Student: An aspartate on a helix of the target, a phage tail assembly protein from Phyllobacteriaceae, sits amid the nanobody's CDR2 contacts.

The target: MYRLDPNPTFWAKVTVRPLGGGANEDFRVKFRALPASEYNAYDLNNPEQTRDFLVDTLEDVEDIQTLDGKSLAYSDAIRDQLIDLSHVRLAMVNAYHATFREALSGN

The starting nanobody: QVQLVESGGGLVQAGGSLRLSCAASGSIFGAYKVGWYRQAPGKQRELVAAILRSGRINYADSVKGRFTLSRDNAKNTVYLQMNSLKPEDTAVYYCNVTRPETYWGQGTQVTVSS

Here is the predicted structure of the unmutated complex.
């Protein structure tokens, strides 16, 4: 039995490849899924529209630390800092898409 | 709990204008979505226009250029200016707020006569 939720949320693992090399780093993001008609209105090749997309969908984060190891909780400021880093922004978009690529494959 | 009260609907001739208002009983600041849906008889409820958390405004293709969505955060009120109305715009118009929970107004009828 399927429950229709017009605004479902989900957690996704975000994998960031460090710019200076080294092992990938992971954190988790809670996204609010957009209906396809709203998702299609974004041009995700445009950085400003990608920022808007993440502001509109990003609800929570986990497993983020400062360089000295202090855990950071979600805030709009932390969201904006993550989005401002291009490699992190792109990793978050990829994590969102990976959820739907798996579902769209139907397998 | 957020209560939403729509106003401004009515009967108008094609080519005319109406302005819908939605007063919210609580803050709409920071809401993921604030806007308007509509439902014509026998059809599914569809998005008309919404302001998203980023400030981006999404319009249905059928209303782009004719409708303008705005809000006044101090008054917790959302406005839909509808110009160049067509008979196809006839529907019940519902205010919608998502914060993350979704709230709906009771609806206001818009009827566009030819």
């Amino acid at each position: 039995m399927y429950r229709l939720d017009p605004n479902p949320t989900f957690w996704a693992k975000v994998t960031v490849r460090p710019l200076g090399g080294g092992a990938n780093e992971d954190f988790r993001v809670k996204f609010r899924a957009l209906p396809a008609s709203e998702y299609n209105a974004y041009d995700l090749n445009n950085p400003e529209q990608t920022r808007d997309f993440l502001v509109d969908t990003l609800e929570d984060v986990e497993d983020i630390q400062t360089l000295d190891g202090k855990s950071l909780a979600y805030s709009d400021a932390i969201r904006d800092q993550l989005i401002d880093l291009s490699h992190v922004r792109l990793a978050m978009v990829n994590a969102y898409h990976a959820t739907f690529r798996e579902a769209l494959s139907g397998n | 709990q957020v209560q939403l009260v729509e106003s401004g609907g009515g009967l108008v001739q094609a080519g005319g204008s109406l302005r819908l208002s939605c007063a919210a009983s609580g803050s709409i600041f920071g809401a993921y979505k604030v806007g308007w849906y509509r439902q014509a008889p026998g059809k599914q409820r569809e998005l008309v226009a919404a302001i998203l958390r980023s400030g981006r405004i999404n319009y249905a293709d059928s209303v782009k250029g004719r409708f303008t969505l705005s809000r006044d955060n101090a008054k917790n009120t959302v406005y839909l200016q509808m110009n160049s109305l067509k008979p196809e715009d006839t529907a019940v118009y519902y205010c919608n707020v998502t914060r993350p929970e979704t709230y709906w107004g009771q609806g206001t009828q818009v009827t566009v006569s030819s």

How do they meet?

Tutor: The interfaces come from models, and their binding effects are computed, not measured. Numbering runs sequentially along each chain. That aspartate, target Asp56, touches binder Leu52 and hydrogen-bonds with binder Arg53 and Ser54. In CDR1, Lys33 forms a salt bridge with target Glu38. Every mutation is in the binder and is made on the best design so far.

Student: What does p.Tyr32Lys do?

Tutor: It is predicted to diminish binding. This CDR1 tyrosine rests against target Arg32 and Glu59, whereas the mutant cannot be placed reliably, so the lysine's contacts are unknown.

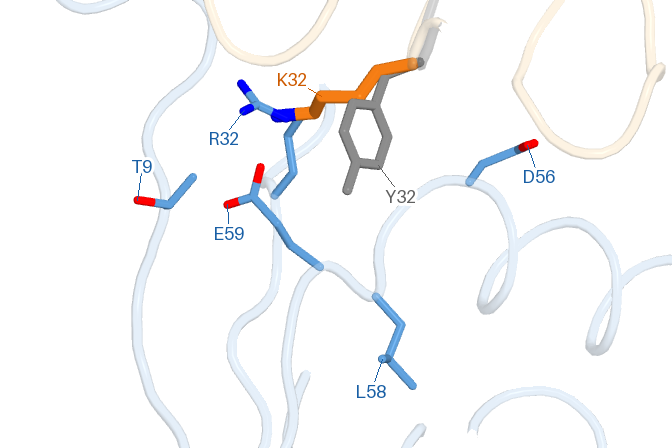
The mutation p.Tyr32Lys is overlaid on the earlier pose, with the old side chain gray, the new one orange and target residues, including Arg32 and Glu59, blue. Here and below, any dashes link polar atoms that lie close in one sampled model; the text goes by what most predictions agree on, which may be fewer bonds.

Student: And p.Thr102Met, in CDR3?

Tutor: The modelled interaction gets weaker. The threonine has no steady partner and the mutant's placement is uncertain, so contacts do not explain the loss.

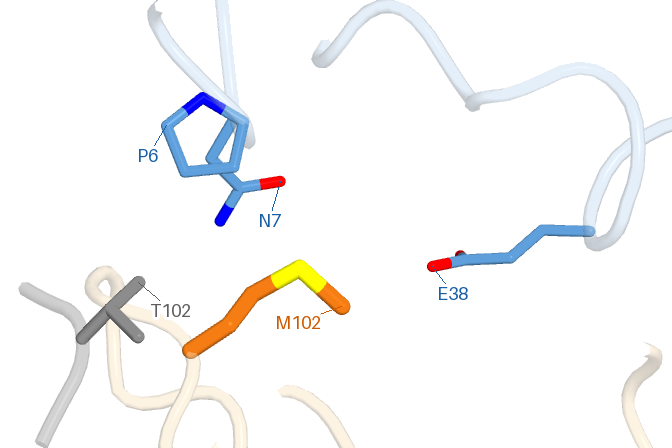
Here p.Thr102Met appears with target Pro6, Asn7 and Glu38.

Student: What about p.Ser54Thr + p.Arg56Trp, in CDR2?

Tutor: The modelled interface deteriorates, with no dependable pose. Binder Ser54 fits against target Asp52 and Val55 while bonding to Asp56, and binder Arg56 touches target Tyr42 and bonds to the Ala41 backbone. Added bulk or lost charge may disturb this acidic patch, but neither mutation is isolated.

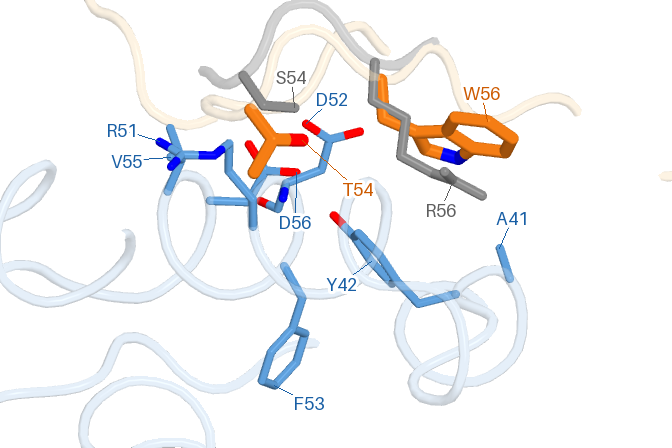
The pair p.Ser54Thr + p.Arg56Trp is overlaid on the earlier pose near target Tyr42, Asp52 and Asp56.

Student: How does p.Asn58Ile fare?

Tutor: It is predicted to boost binding and is carried forward. The CDR2 asparagine only grazes target Glu38, while isoleucine settles against it, probably using the nonpolar carbons that even a glutamate offers.

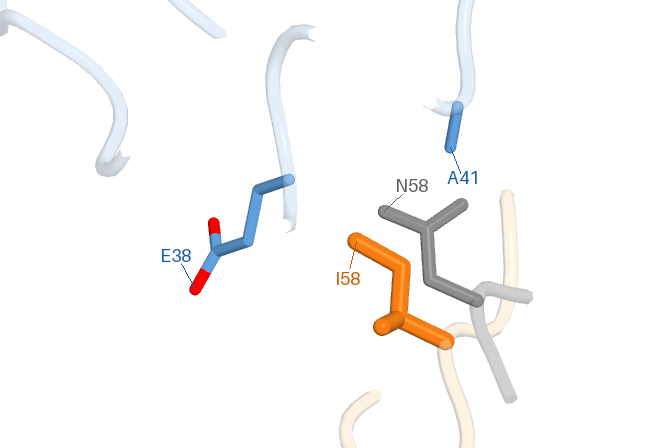
Target Glu38 and Ala41 are drawn beside p.Asn58Ile.

Student: And p.Thr98Leu, in CDR3?

Tutor: The modelled interaction gets stronger, so leucine is kept. Threonine scarcely reaches target Arg32, whereas leucine lies against both Arg32 and Asn7, suggesting that its length fills a gap. Binder Arg53 also trades a salt bridge with target Asp76 for hydrogen bonds to the Val55 and Leu58 backbone.

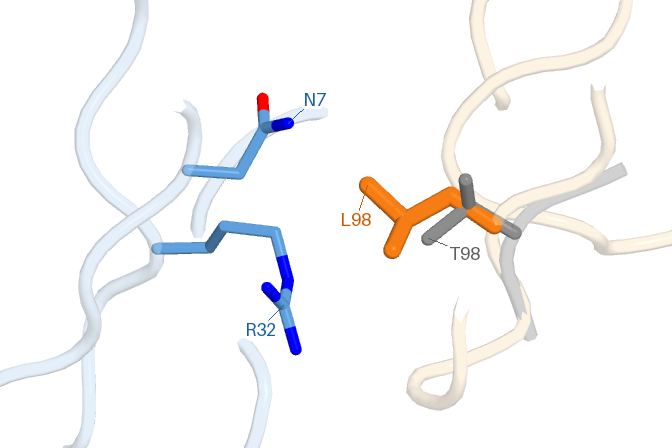
Target Asn7 and Arg32 accompany p.Thr98Leu.

Student: What happens with p.Arg53Ser + p.Leu98Tyr?

Tutor: The modelled interface deteriorates sharply, and no reliable pose emerges. Serine is probably too short for the arginine's bonds to the target backbone, and tyrosine may fit poorly against target Asn7 and Arg32. Either could be responsible.

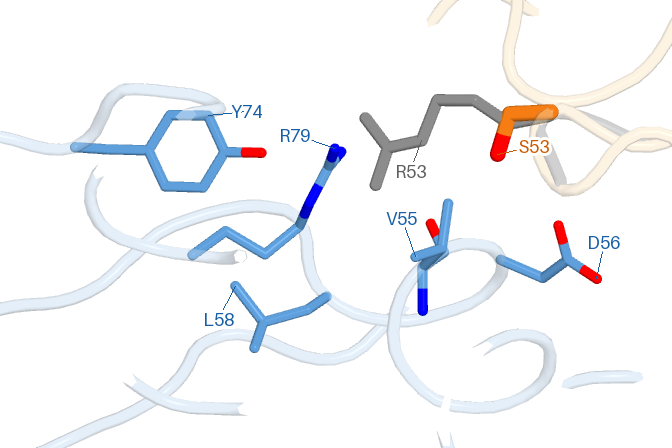
The mutation p.Arg53Ser is overlaid on the earlier pose near target Val55, Asp56 and Leu58.

Student: Does p.Ile28Leu matter?

Tutor: Predicted binding is essentially unchanged, so isoleucine stays. Neither isomer makes lasting contact with the target from this CDR1 position.

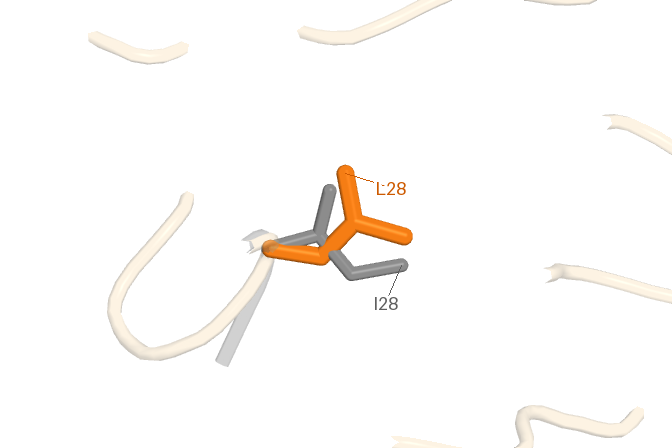
Here p.Ile28Leu has no target residue close enough to draw.

Student: What about p.Lys33Asn + p.Leu98Gln?

Tutor: This mutant is predicted to diminish binding greatly, and its pose is uncertain. Neutral asparagine cannot keep the salt bridge to target Glu38, and glutamine puts a polar amide where leucine meets target Asn7 and Arg32. Their effects cannot be separated.

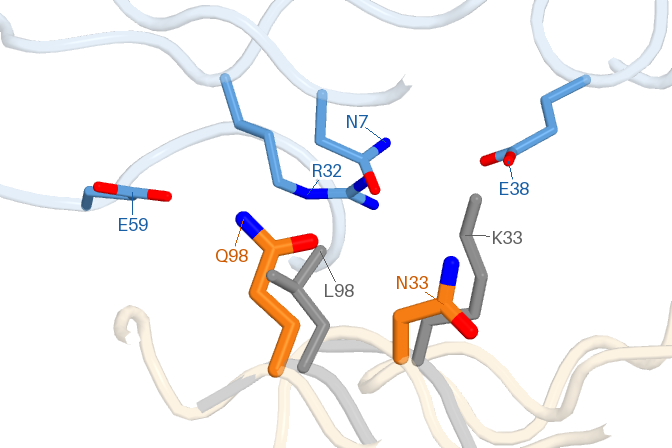
The pair p.Lys33Asn + p.Leu98Gln appears with target Asn7, Arg32 and Glu38.

Student: And p.Leu98Trp?

Tutor: The modelled interaction gets weaker. Tryptophan still touches target Asn7 but loses Arg32, so its broad, rigid ring seems a poorer fit than leucine. Binder Arg53 also changes partners, gaining target Tyr74 and Asp76 while losing its bond to the Val55 backbone.

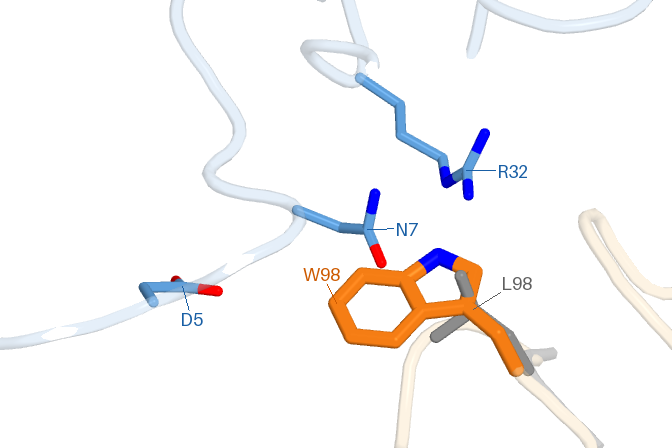
Target Asp5, Asn7 and Arg32 are shown with p.Leu98Trp.

Student: What does p.Leu52His do?

Tutor: The modelled interface deteriorates severely. Leucine lies against target Asp56, while the histidine mutant has no trustworthy placement. A rigid, polar ring may disrupt the fit beside the CDR2 hydrogen bonds.

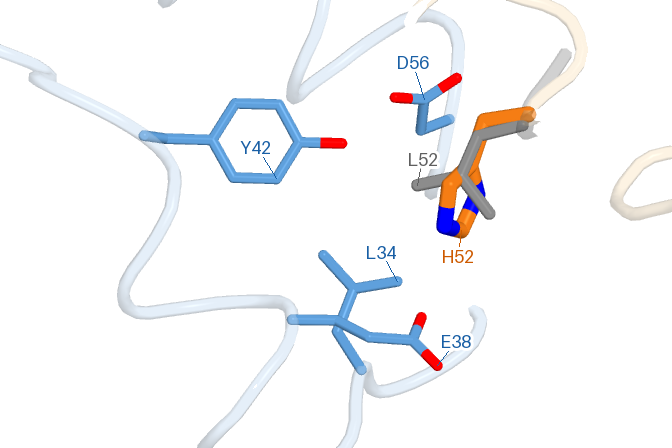
The mutation p.Leu52His is overlaid on the earlier pose near target Leu34, Tyr42 and Asp56.

Student: How about p.Arg53Asn?

Tutor: It is predicted to diminish binding. Asparagine preserves the contacts with target Val55 and Asp56 and removes a positive charge near target Arg79, but misses the Leu58 backbone. Reach may matter more here than relieving repulsion.

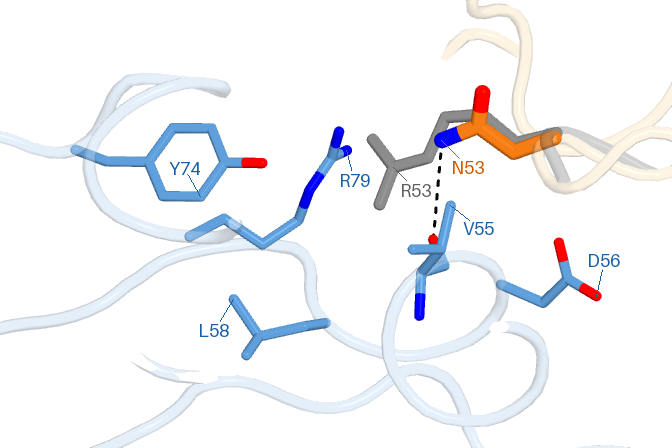
Here p.Arg53Asn appears with target Val55, Asp56, Leu58 and Arg79.

Student: And p.Leu52Met?

Tutor: The modelled interface improves, making this the best design so far. Methionine touches target Asp56 as leucine does, but its flexible, unbranched chain may let its neighbours settle. Binder Leu47 now meets target Glu38, and binder Arg56 gains target Gln49 while giving up its bond to Ala41.

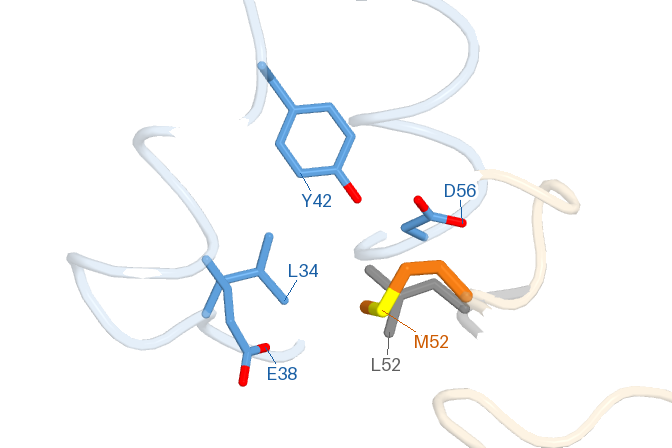
Target Leu34, Glu38, Tyr42 and Asp56 are drawn with p.Leu52Met.

Student: What comes of p.Tyr32Lys + p.Thr102Asp?

Tutor: The modelled interaction gets stronger, and both are kept. Binder Lys32 forms a salt bridge with target Glu59, and binder Asp102 hydrogen-bonds to target Asn7, which threonine does not. These gains apparently outweigh losing the Tyr32 and Leu47 packing and having binder Lys33 near the positive target Arg32. Lys32 alone is unfavourable in the starting design, so its effect may depend on Asp102 or the intervening mutations, or Asp102 may supply the gain.

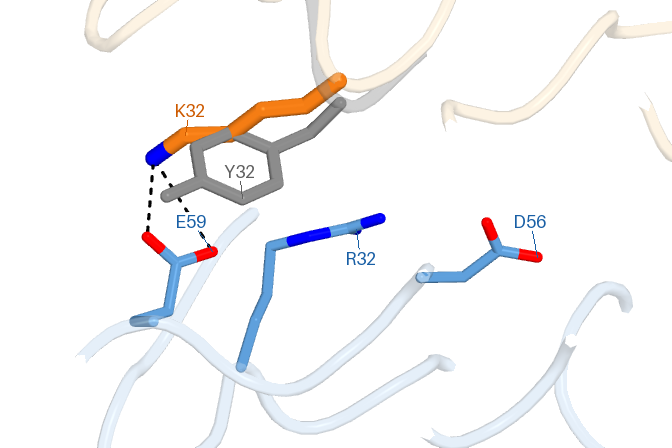
The mutation p.Tyr32Lys appears with target Arg32, Asp56 and Glu59.

Student: And p.Ile28Leu + p.Arg99Lys?

Tutor: The modelled interaction holds about level, and neither is adopted. These conservative swaps in CDR1 and CDR3 have no stable target contact before or after.

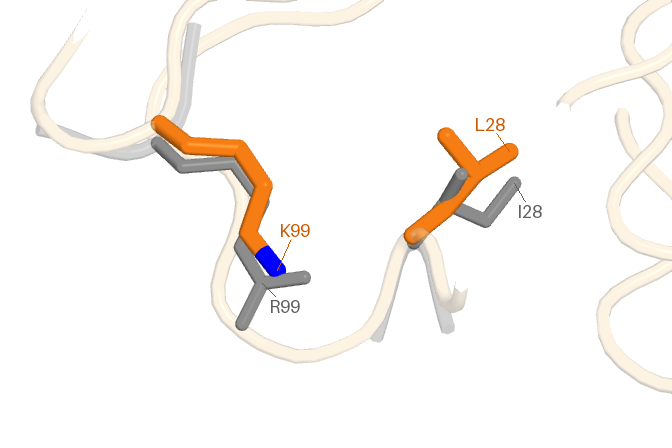
No target residue is near enough to draw beside p.Ile28Leu + p.Arg99Lys.

Student: What does p.Arg53Lys do?

Tutor: Predicted binding stays about the same, so arginine remains. Lysine keeps the backbone hydrogen bond to target Asp56 but loses the bonds to Val55 and Leu58, along with a salt bridge that arginine makes to Glu59 in this design. A new bridge to target Asp76 may compensate.

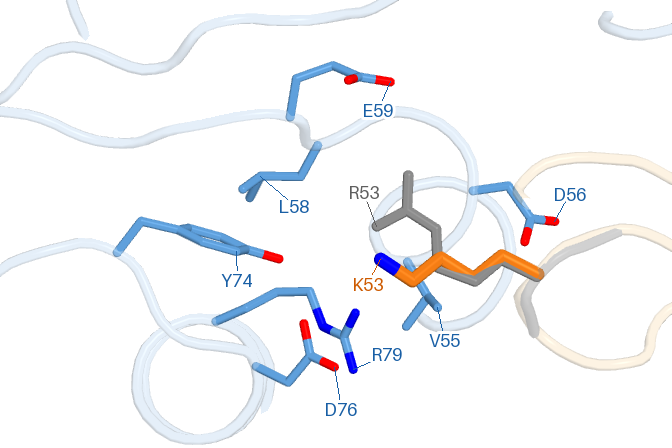
Here p.Arg53Lys appears with target Val55, Leu58, Glu59 and Asp76.

Student: How does p.Ala31Val + p.Pro100Asp fare?

Tutor: The pair is predicted to boost binding and is kept. Neither position, in CDR1 and CDR3 respectively, touches the target consistently before or after, so contacts do not explain the gain. Altered loop shape is one possibility.

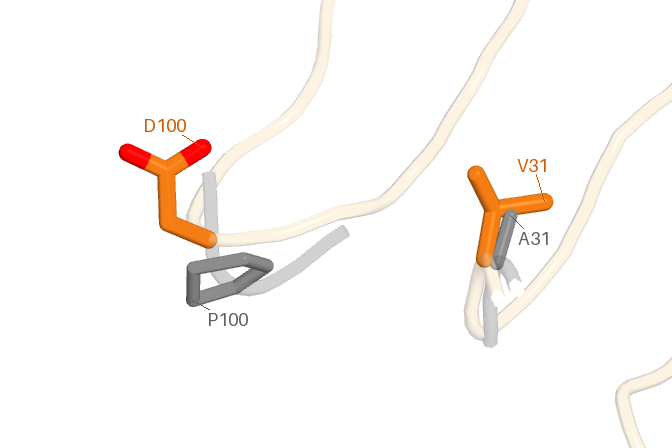
The pair p.Ala31Val + p.Pro100Asp has no target residue close enough to draw.

Student: Which design is best overall?

Tutor: The one carrying p.Ala31Val + p.Tyr32Lys + p.Leu52Met + p.Asn58Ile + p.Thr98Leu + p.Pro100Asp + p.Thr102Asp. It is predicted to bind far better than the start, with a confidently modelled interface.

Its sequence: QVQLVESGGGLVQAGGSLRLSCAASGSIFGVKKVGWYRQAPGKQRELVAAIMRSGRIIYADSVKGRFTLSRDNAKNTVYLQMNSLKPEDTAVYYCNVLRDEDYWGQGTQVTVSS

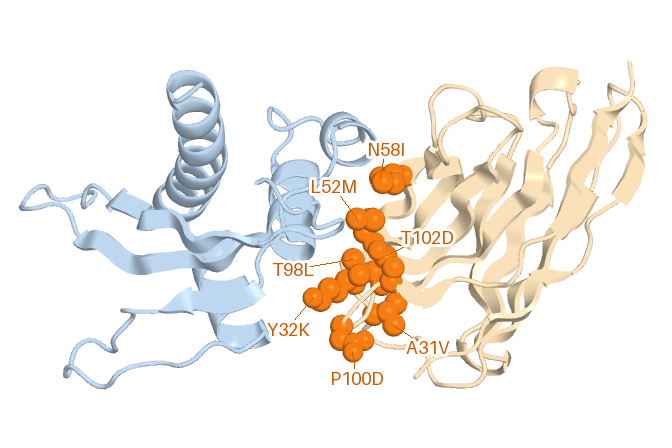
The final complex shows the target in pale blue and the binder in pale orange, with side chains that differ from the start as orange spheres.

Student: So what does this target want from a binder?

Tutor: The predictions favour a CDR2 fitted around target Asp56, with flexible, nonpolar Met52, small, hydrogen-bonding Ser54 and a long, positive side chain at position 53. Around that core, they favour positive charges facing acids: binder Lys32, Lys33 and Arg56 pair with target Glu59, Glu38 and Asp52, respectively, though Lys32 is favoured only in a design that also has Asp102 bonding to target Asn7. Medium aliphatic side chains complete the fit, with binder Ile58 against target Glu38 and Ala41, and binder Leu98 against target Asn7 and Arg32.

In the binder, the predictions disfavour histidine at 52, short neutral residues at 53, aromatic rings at 98 and methionine at 102. On the evidence of paired mutations only, they also argue against enlarging Ser54 and Arg56 together, or removing the Lys33 charge while making position 98 polar.